Biochemist: The site on this Cohnella transposase/invertase, of the TIGR01784 family, mixes acidic, basic and greasy side chains across helices and loops. How can an antibody Fv satisfy the charges while covering the hydrocarbon?

The target is MALEKVLDDIEREGELRGRLEGRLEGKIEGKLEEREQVAMRMIEEQLDADLISRVTGFSLDKIDQLRAQGNN

The starting Fv is VH: EVQLVESGGGVVQPGGSLRLSCVASGFTFSDYDMNWVRQAPGKGLEWVAFVSAGSGYTYYAESVRGRFTISRDDSKNTVFLQMDSLRPEDTAIYYCAKDGVPFGEYTGPRILDHWGQGTLVTVSS VL: QSALTQPASVSGSPGQSITISCTGTSSNDISDLAVSWYRQHPGEAPKAIIFDDKRRPSGISNRFSGSKFGNTASLTISGLQAEDEADYYCAAQLFFFRLLFGGGTKVTVL

A model of the two together, with the target as the first chain:
């Protein structure tokens, strides 16, 4: 439930942004800032680190760093 | 023992279509994400498509988006790749590959831990 | 479209250690991304040997180790053996479950 809502929201937001900014060079990826924003949102939703890794591409070490920065 | 068996490859003309199948056994298929990865003759690996367990979210490489459709039928332990508008550069061995951990809130990091033997698709005029 | 950069070939003698590099492109910095490694013997499907930069799947010898420093991931094979002769591919996780493979490295055991 929470995962599906998060994924749907992230995909919807990414498609709108891609249309507004033109094509990202074959990377559905956007910039590092977008990945971090998505990761932080998933952390706020208390989603599992392994799932966050699969959605964002981040290593587990990076996700641990982001959790520490969020004071969670 | 985990087994993945691809089929449906063949020779087609540019603009043609093929549907690949991959039948799985030896694990609870409905719990795992599935992928297609291809390898052109004498070349490296290229990820093609992904379908999640559960809700069936799909994602594609930019090179095939709009032309290929991945799907799954959990009742038949099968993942499919519908390939339309085929081009010569789609010529490759197509592998189906299983993610190494179950889909869900407590999944592990991504790993393609089991692969099938592959099925050859040749697109030539 | 742009594969991660790997050397075309690496060779070593039995018992030695070799290292295969995998470097992100200008478009795909891999410093913070999870990297995996796959081995492919001739005529066979690939097999996973490393994931999440340094973890080994069950059944993979501790002769294989992974590391990453900055934008470069590395696979080290210690105690090189004849059966290590194969093609090796790195892969980085991208946004939304996507993968980007490297161009592959042929390992020859002399």
């Amino acid at each position: 439930m929470a995962l599906e809502k998060v994924l749907d929201d992230i995909e919807r937001e990414g498609e709108l942004r891609g249309r507004l900014e033109g094509r990202l060079e074959g990377k559905i990826e956007g910039k590092l800032e977008e990945r971090e924003q998505v990761a932080m949102r998933m952390i706020e939703e208390q989603l599992d680190a392994d799932l966050i890794s699969r959605v964002t591409g981040f290593s587990l070490d990076k996700i641990d760093q982001l959790r520490a920065q969020g004071n969670n | 023992e985990v087994q993945l068996v691809e089929s449906g490859g063949g020779v087609v003309q540019p603009g043609g279509s093929l549907r690949l199948s991959c039948v799985a056994s030896g694990f609870t298929f409905s719990d795992y994400d599935m992928n297609w990865v291809r390898q052109a003759p004498g070349k490296g690996l290229e990820w093609v498509a992904f379908v999640s367990a559960g809700s069936g979210y799909t994602y594609y490489a930019e090179s095939v988006r709009g032309r290929f459709t991945i799907s799954r039928d959990d009742s038949k332990n099968t993942v499919f790749l519908q390939m339309d508008s085929l081009r010569p550069e789609d010529t490759a061995i197509y592998y189906c590959a299983k993610d190494g951990v179950p889909f869900g809130e407590y999944t592990g990091p991504r790993i393609l831990d089991h692969w099938g033997q592959g099925t050859l698709v040749t697109v030539s005029s | 479209q742009s594969a991660l950069t790997q050397p075309a070939s690496v060779s070593g003698s039995p018992g030695q250690s070799i290292t295969i590099s995998c470097t992100g492109t200008s478009s795909n910095d891999i410093s913070d991304l999870a990297v995996s490694w796959y081995r492919q013997h001739p005529g066979e499907a690939p097999k996973a040997i490393i994931f999440d930069d340094k973890r080994r799947p069950s059944g993979i010898s501790n002769r294989f180790s992974g590391s990453k420093f900055g934008n470069t991931a590395s696979l080290t094979i210690s105690g090189l053996q004849a059966e290590d002769e194969a093609d090796y591919y790195c892969a980085a996780q991208l946004f939304f479950f996507r993968l980007l493979f490297g161009g592959g490295t042929k390992v020859t055991v002399l």

Structural biologist: All structures and outcomes here are computed, so they forecast binding without measuring it. Numbering runs sequentially along each chain. I call binder residues heavy or light; all others are the target's. Each candidate is compared with the reference, the best design so far.

Biochemist: Take arginine in place of heavy Ser55, isoleucine in place of heavy Glu105 and leucine in place of light Phe96.

Structural biologist: The combination is predicted to improve binding and becomes the reference. In CDR-H2, serine's hydrogen bond to Glu4 gives way to salt bridges with Glu4 and Asp8. Heavy Ile105 removes a charge near Asp48. Light Leu96 packs less widely than phenylalanine but keeps Ile10 and a backbone hydrogen bond with Val55. Better charge matching may help, though no change is isolated.

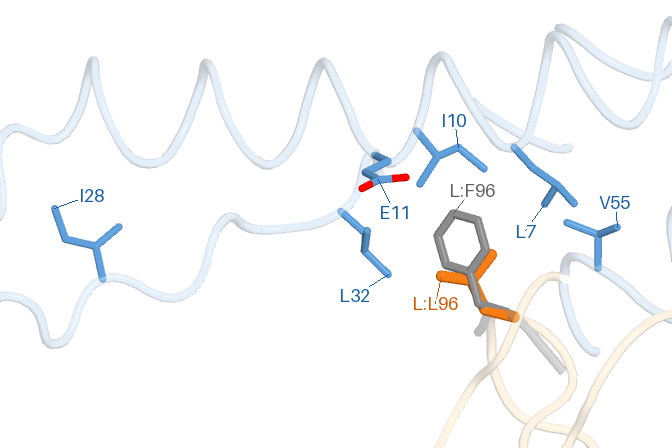
Leucine in place of light Phe96, with the old side chain gray, the new orange, and target residues including Ile10 and Val55 blue. These views use one predicted model apiece and draw its polar contacts as dashes; some don't hold up in repeat predictions, and the text doesn't count them.

Biochemist: What about tyrosine in place of light Phe95, in CDR-L3?

Structural biologist: It scores level with the reference, which stays. Phenylalanine packs against Ile10, Arg35, Val38 and Thr56. Tyrosine gives up Ile10 and Val38 but hydrogen-bonds to Glu34, apparently an even trade.

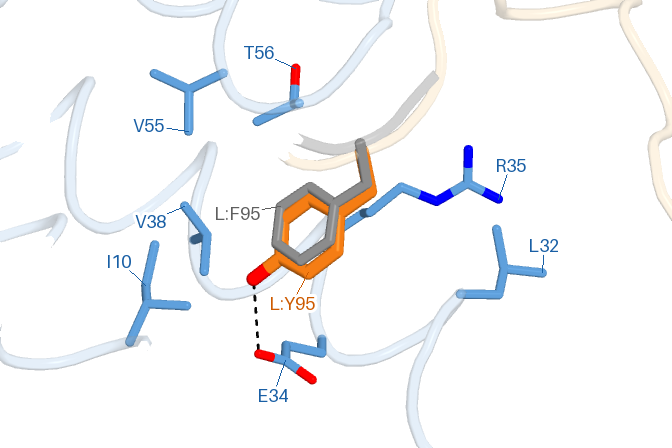
Tyrosine in place of light Phe95, with Ile10, Glu34, Arg35 and Val38.

Biochemist: And valine in place of light Phe95?

Structural biologist: That is expected to be a weaker binder, so phenylalanine stays. Valine loses the ring's partners and meets Leu20 instead. It is probably too short to span this patch.

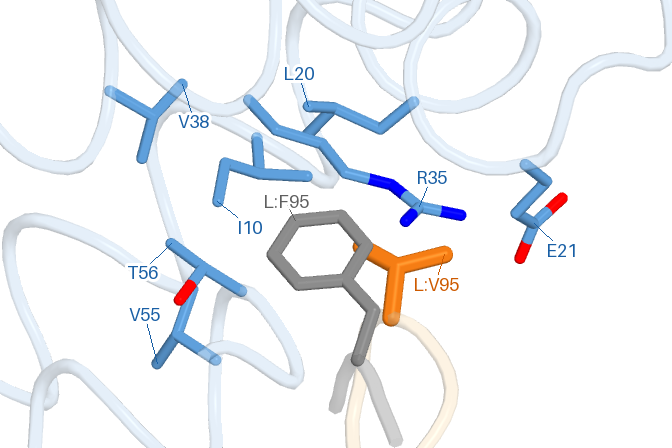
Valine in place of light Phe95, with Ile10, Leu20, Arg35 and Val38.

Biochemist: Consider lysine in place of heavy Tyr57, proline in place of light Leu33 and aspartate in place of light Arg55.

Structural biologist: The calculation strongly disfavors them, and they are dropped. Lysine forms salt bridges with Asp8 and Glu11 but loses tyrosine's packing and hydrogen bonds at Glu4 and Asp8. Proline sheds leucine's packing on Arg35 and Gly57, while neighboring light Asp32 loses its bridge to Lys62. Light position 55 contributes little contact either way. The blame cannot be apportioned.

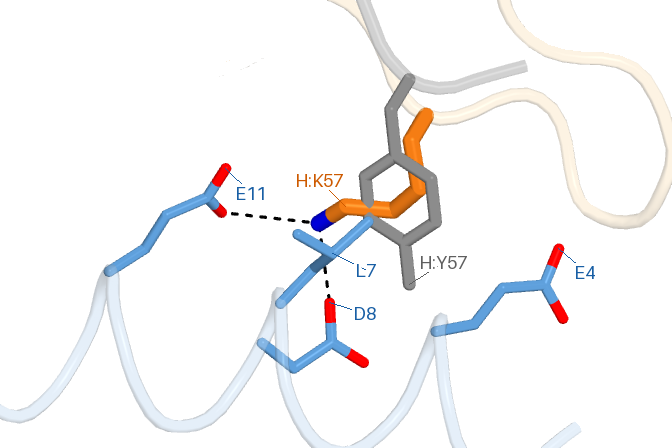
Lysine in place of heavy Tyr57, with Glu4, Leu7, Asp8 and Glu11.

Biochemist: How does phenylalanine in place of heavy Val101, in CDR-H3, fare?

Structural biologist: It scores below the reference. Both residues only graze Arg54, but heavy Tyr106 comes off Leu51 and Arg54. The extra bulk may disturb the loop.

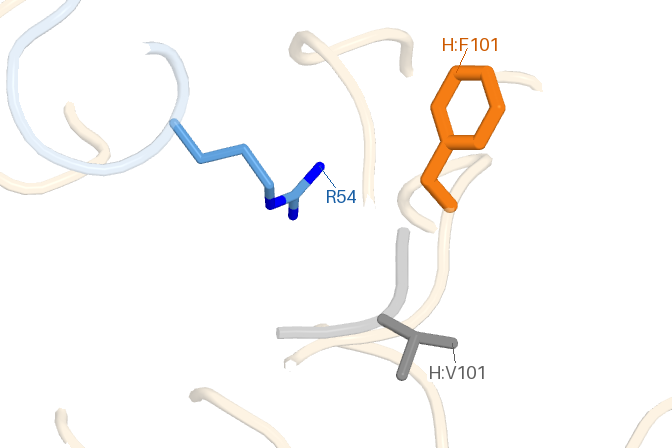
Phenylalanine in place of heavy Val101 near Arg54, with the old binder laid onto the new pose.

Biochemist: Arginine in place of heavy Tyr106?

Structural biologist: Predicted binding is essentially unchanged, and the reference stands. Tyrosine's packing on Asp50, Leu51 and Arg54 disappears, while heavy Asp33 gains a possibly compensating salt bridge with Arg54. That packing therefore seems dispensable.

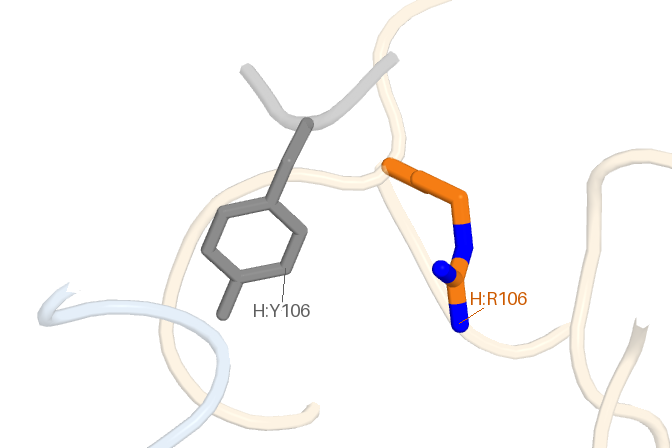
Arginine in place of heavy Tyr106, with the old binder laid onto the new pose and no target residue close enough to draw.

Biochemist: In CDR-H2, what about leucine in place of heavy Tyr59?

Structural biologist: It is predicted to impair binding. Tyrosine only brushes Leu7, and leucine makes no lasting contact. However, heavy Tyr57 loses contacts with Glu4 and Asp8, so the effect may be indirect.

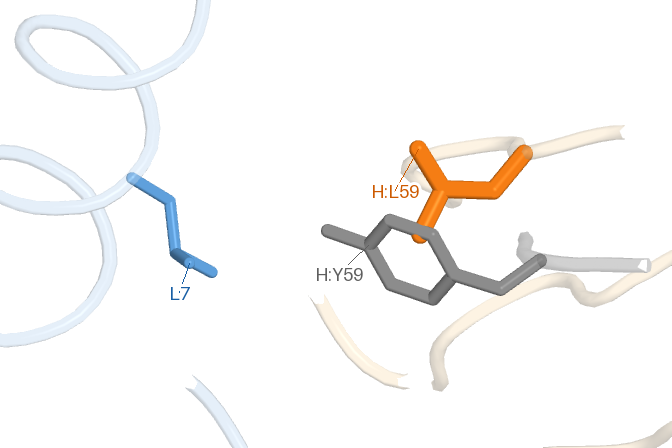
Leucine in place of heavy Tyr59, with Leu7.

Biochemist: Tryptophan in place of heavy Tyr59?

Structural biologist: This candidate scores far below the reference. The larger ring reaches Glu11, but heavy Gly108 loses its backbone hydrogen bond to Arg54. These contacts hardly explain so large a drop.

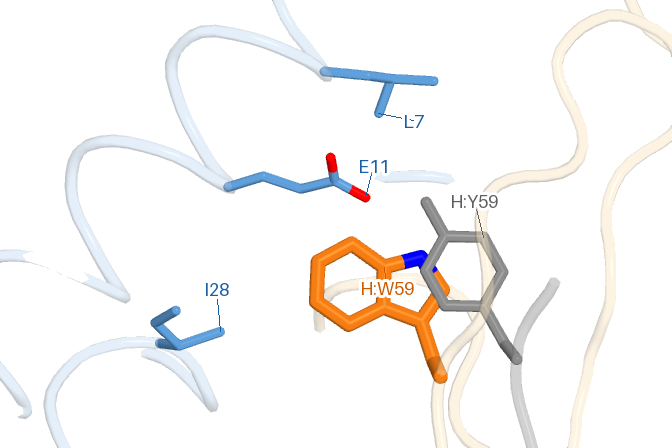
Tryptophan in place of heavy Tyr59, with Leu7, Glu11 and Ile28.

Biochemist: And phenylalanine in place of heavy Tyr59?

Structural biologist: The calculation disfavors it, so tyrosine stays. Phenylalanine has no stable target contact, and heavy Tyr57 again loosens its hold. All three replacements lack the phenolic hydroxyl, so I infer that tyrosine's shape and hydroxyl together help position the surrounding residues.

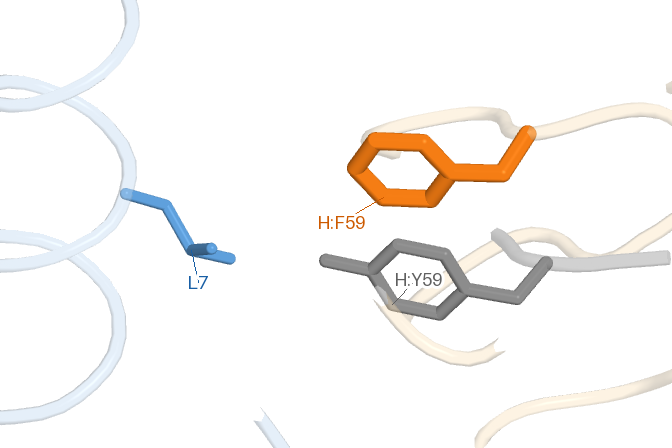
Phenylalanine in place of heavy Tyr59, with Leu7.

Biochemist: Suppose we combine methionine in place of heavy Tyr57, arginine in place of heavy Tyr106 and valine in place of heavy Gly108.

Structural biologist: That is expected to be a much weaker binder and is set aside. Methionine keeps only Leu7, arginine has no steady contact, and valine lacks glycine's backbone hydrogen bond to Arg54. Heavy Arg55 also loses its bridge to Glu4. Since heavy Arg106 is tolerated alone, suspicion falls on the other changes or the combination.

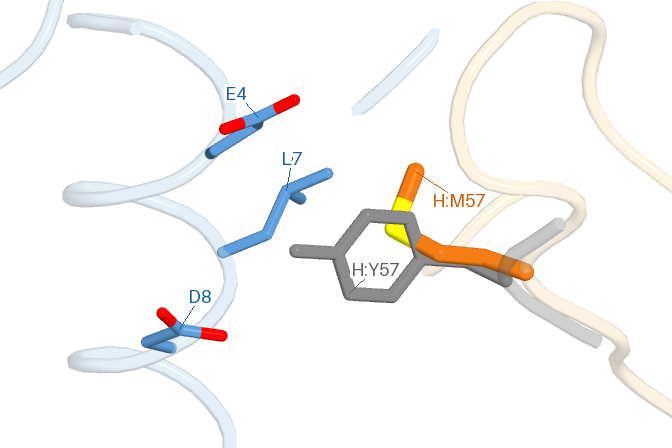
Methionine in place of heavy Tyr57, with Glu4, Leu7 and Asp8.

Biochemist: What does lysine in place of heavy Arg55 do?

Structural biologist: It scores about the same, and arginine is retained. Lysine loses the bridge to Glu4 but still packs there and pairs with Asp8. Either cation seems to suit this acidic helix.

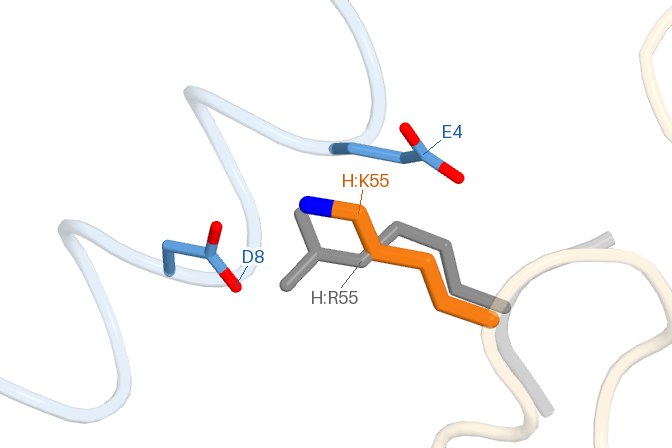
Lysine in place of heavy Arg55, with Glu4 and Asp8.

Biochemist: Glycine in place of heavy Pro109?

Structural biologist: The calculation is indifferent, so proline remains. Proline skims Asp50 and Arg54, while the new glycine takes over the backbone hydrogen bond to Arg54 from heavy Gly108. The bond simply moves along the loop.

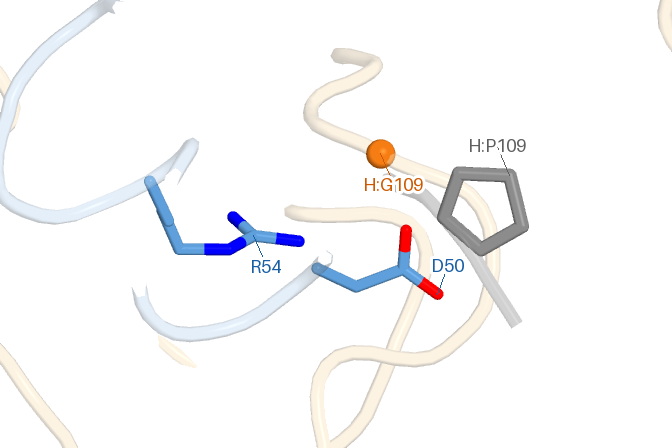
Glycine in place of heavy Pro109, with Asp50 and Arg54.

Biochemist: And tyrosine in place of heavy Arg110?

Structural biologist: It scores above the reference and replaces it. Arginine makes only glancing contact with Arg54, whereas tyrosine packs against it. Heavy Phe103 also gains Leu7, though heavy Gly108 loses its hydrogen bond. A neutral ring plausibly suits Arg54 better than another positive charge.

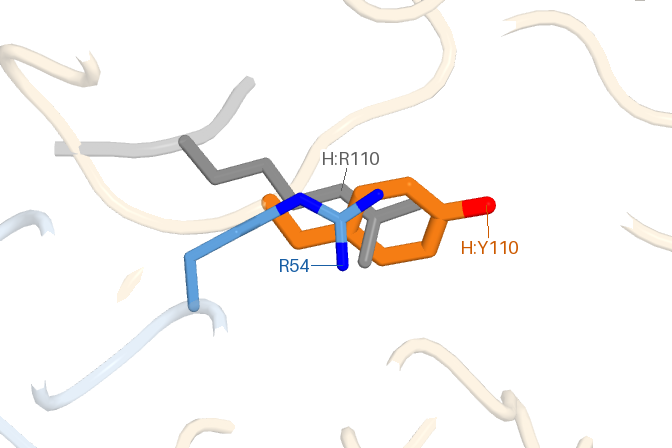
Tyrosine in place of heavy Arg110, with Arg54.

Biochemist: Serine in place of heavy Thr107?

Structural biologist: Predicted binding holds steady, and threonine stays. Threonine just reaches Asp50, and serine lightly touches Asp48 and Asp50. The methyl group appears to matter little.

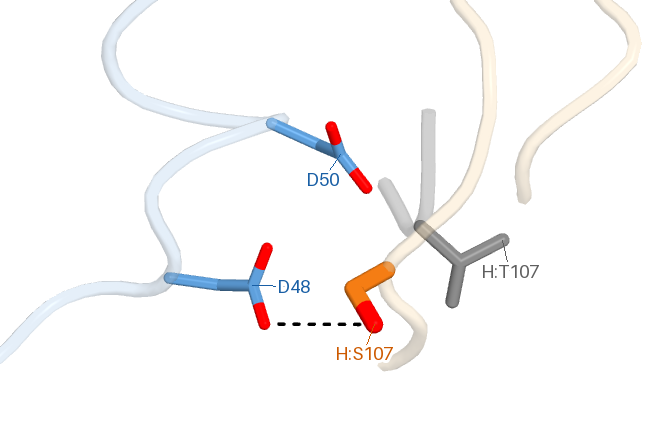
Serine in place of heavy Thr107, with Asp48 and Asp50.

Biochemist: In CDR-L1, what about arginine in place of light Leu33?

Structural biologist: The calculation favors it, making this the reference. Leucine has only slight contact with Arg35 and the Gly57 to Ser59 loop. Arginine puts a like charge near Arg35, which cannot explain the gain. The benefit may lie elsewhere: light Phe97 gains a backbone hydrogen bond with Arg54, light Phe95 packs on Glu34, and heavy Thr107 on Asp48.

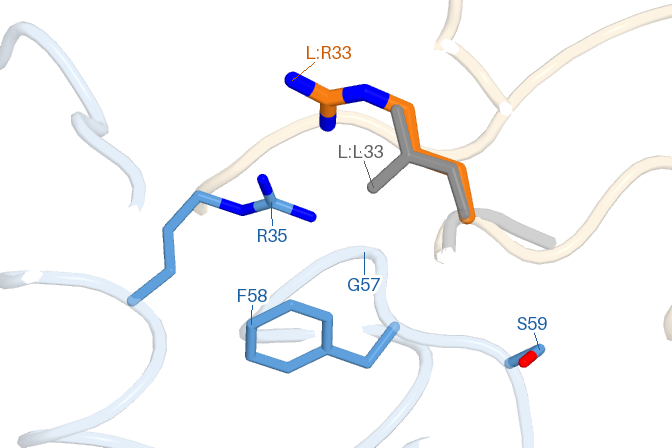
Arginine in place of light Leu33, with Arg35, Gly57, Phe58 and Ser59.

Biochemist: Against this reference, how does valine in place of light Phe95 fare?

Structural biologist: It is predicted to impair binding severely and is dropped. Valine keeps Ile28, Arg35 and Thr56 and adds a backbone hydrogen bond to Glu29, but loses Ile10, Gly30, Glu34 and Val38. Again, a ring's reach seems to matter.

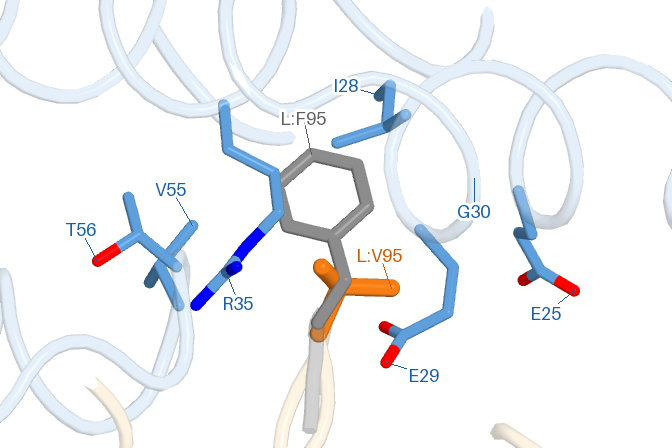
Valine in place of light Phe95, with Ile28, Glu29, Arg35 and Thr56.

Biochemist: Which design comes out best overall?

Structural biologist: The one carrying heavy Arg55, Ile105 and Tyr110 with light Arg33 and Leu96. It scores far above the start, with a confidently predicted interface.

Its sequence is VH: EVQLVESGGGVVQPGGSLRLSCVASGFTFSDYDMNWVRQAPGKGLEWVAFVSAGRGYTYYAESVRGRFTISRDDSKNTVFLQMDSLRPEDTAIYYCAKDGVPFGIYTGPYILDHWGQGTLVTVSS VL: QSALTQPASVSGSPGQSITISCTGTSSNDISDRAVSWYRQHPGEAPKAIIFDDKRRPSGISNRFSGSKFGNTASLTISGLQAEDEADYYCAAQLFLFRLLFGGGTKVTVL

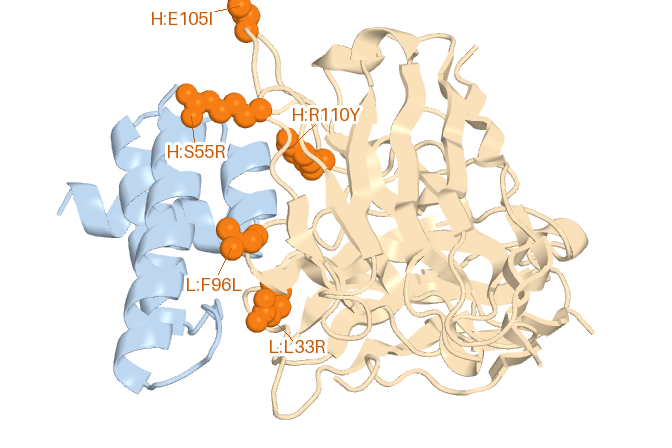
The final complex, with the target pale blue, the binder pale orange and side chains that differ from the start as orange spheres.

Biochemist: So what does this target want?

Structural biologist: The predictions favor a cation at heavy 55 facing Glu4 and Asp8, supported by tyrosines at heavy 57 and 59, although heavy 57 is never changed alone. Around Arg54, they favor tyrosine at heavy 110, alongside the salt bridge from heavy Asp99. Light 95 does best with phenylalanine or tyrosine against the patch around Arg35 and Thr56. Arginine is preferred to leucine at light 33, for unclear reasons.

The modelled interface also rests on backbone hydrogen bonds from light Asp32, Ala34, Leu96 and Phe97 to the stretch from Arg54 to Ser59. Heavy 106, 107 and 109 tolerate the changes tried singly. The predictions argue against shrinking light 95 to valine, putting a bulky ring at heavy 101, or replacing heavy Tyr59, however slight its contact looks.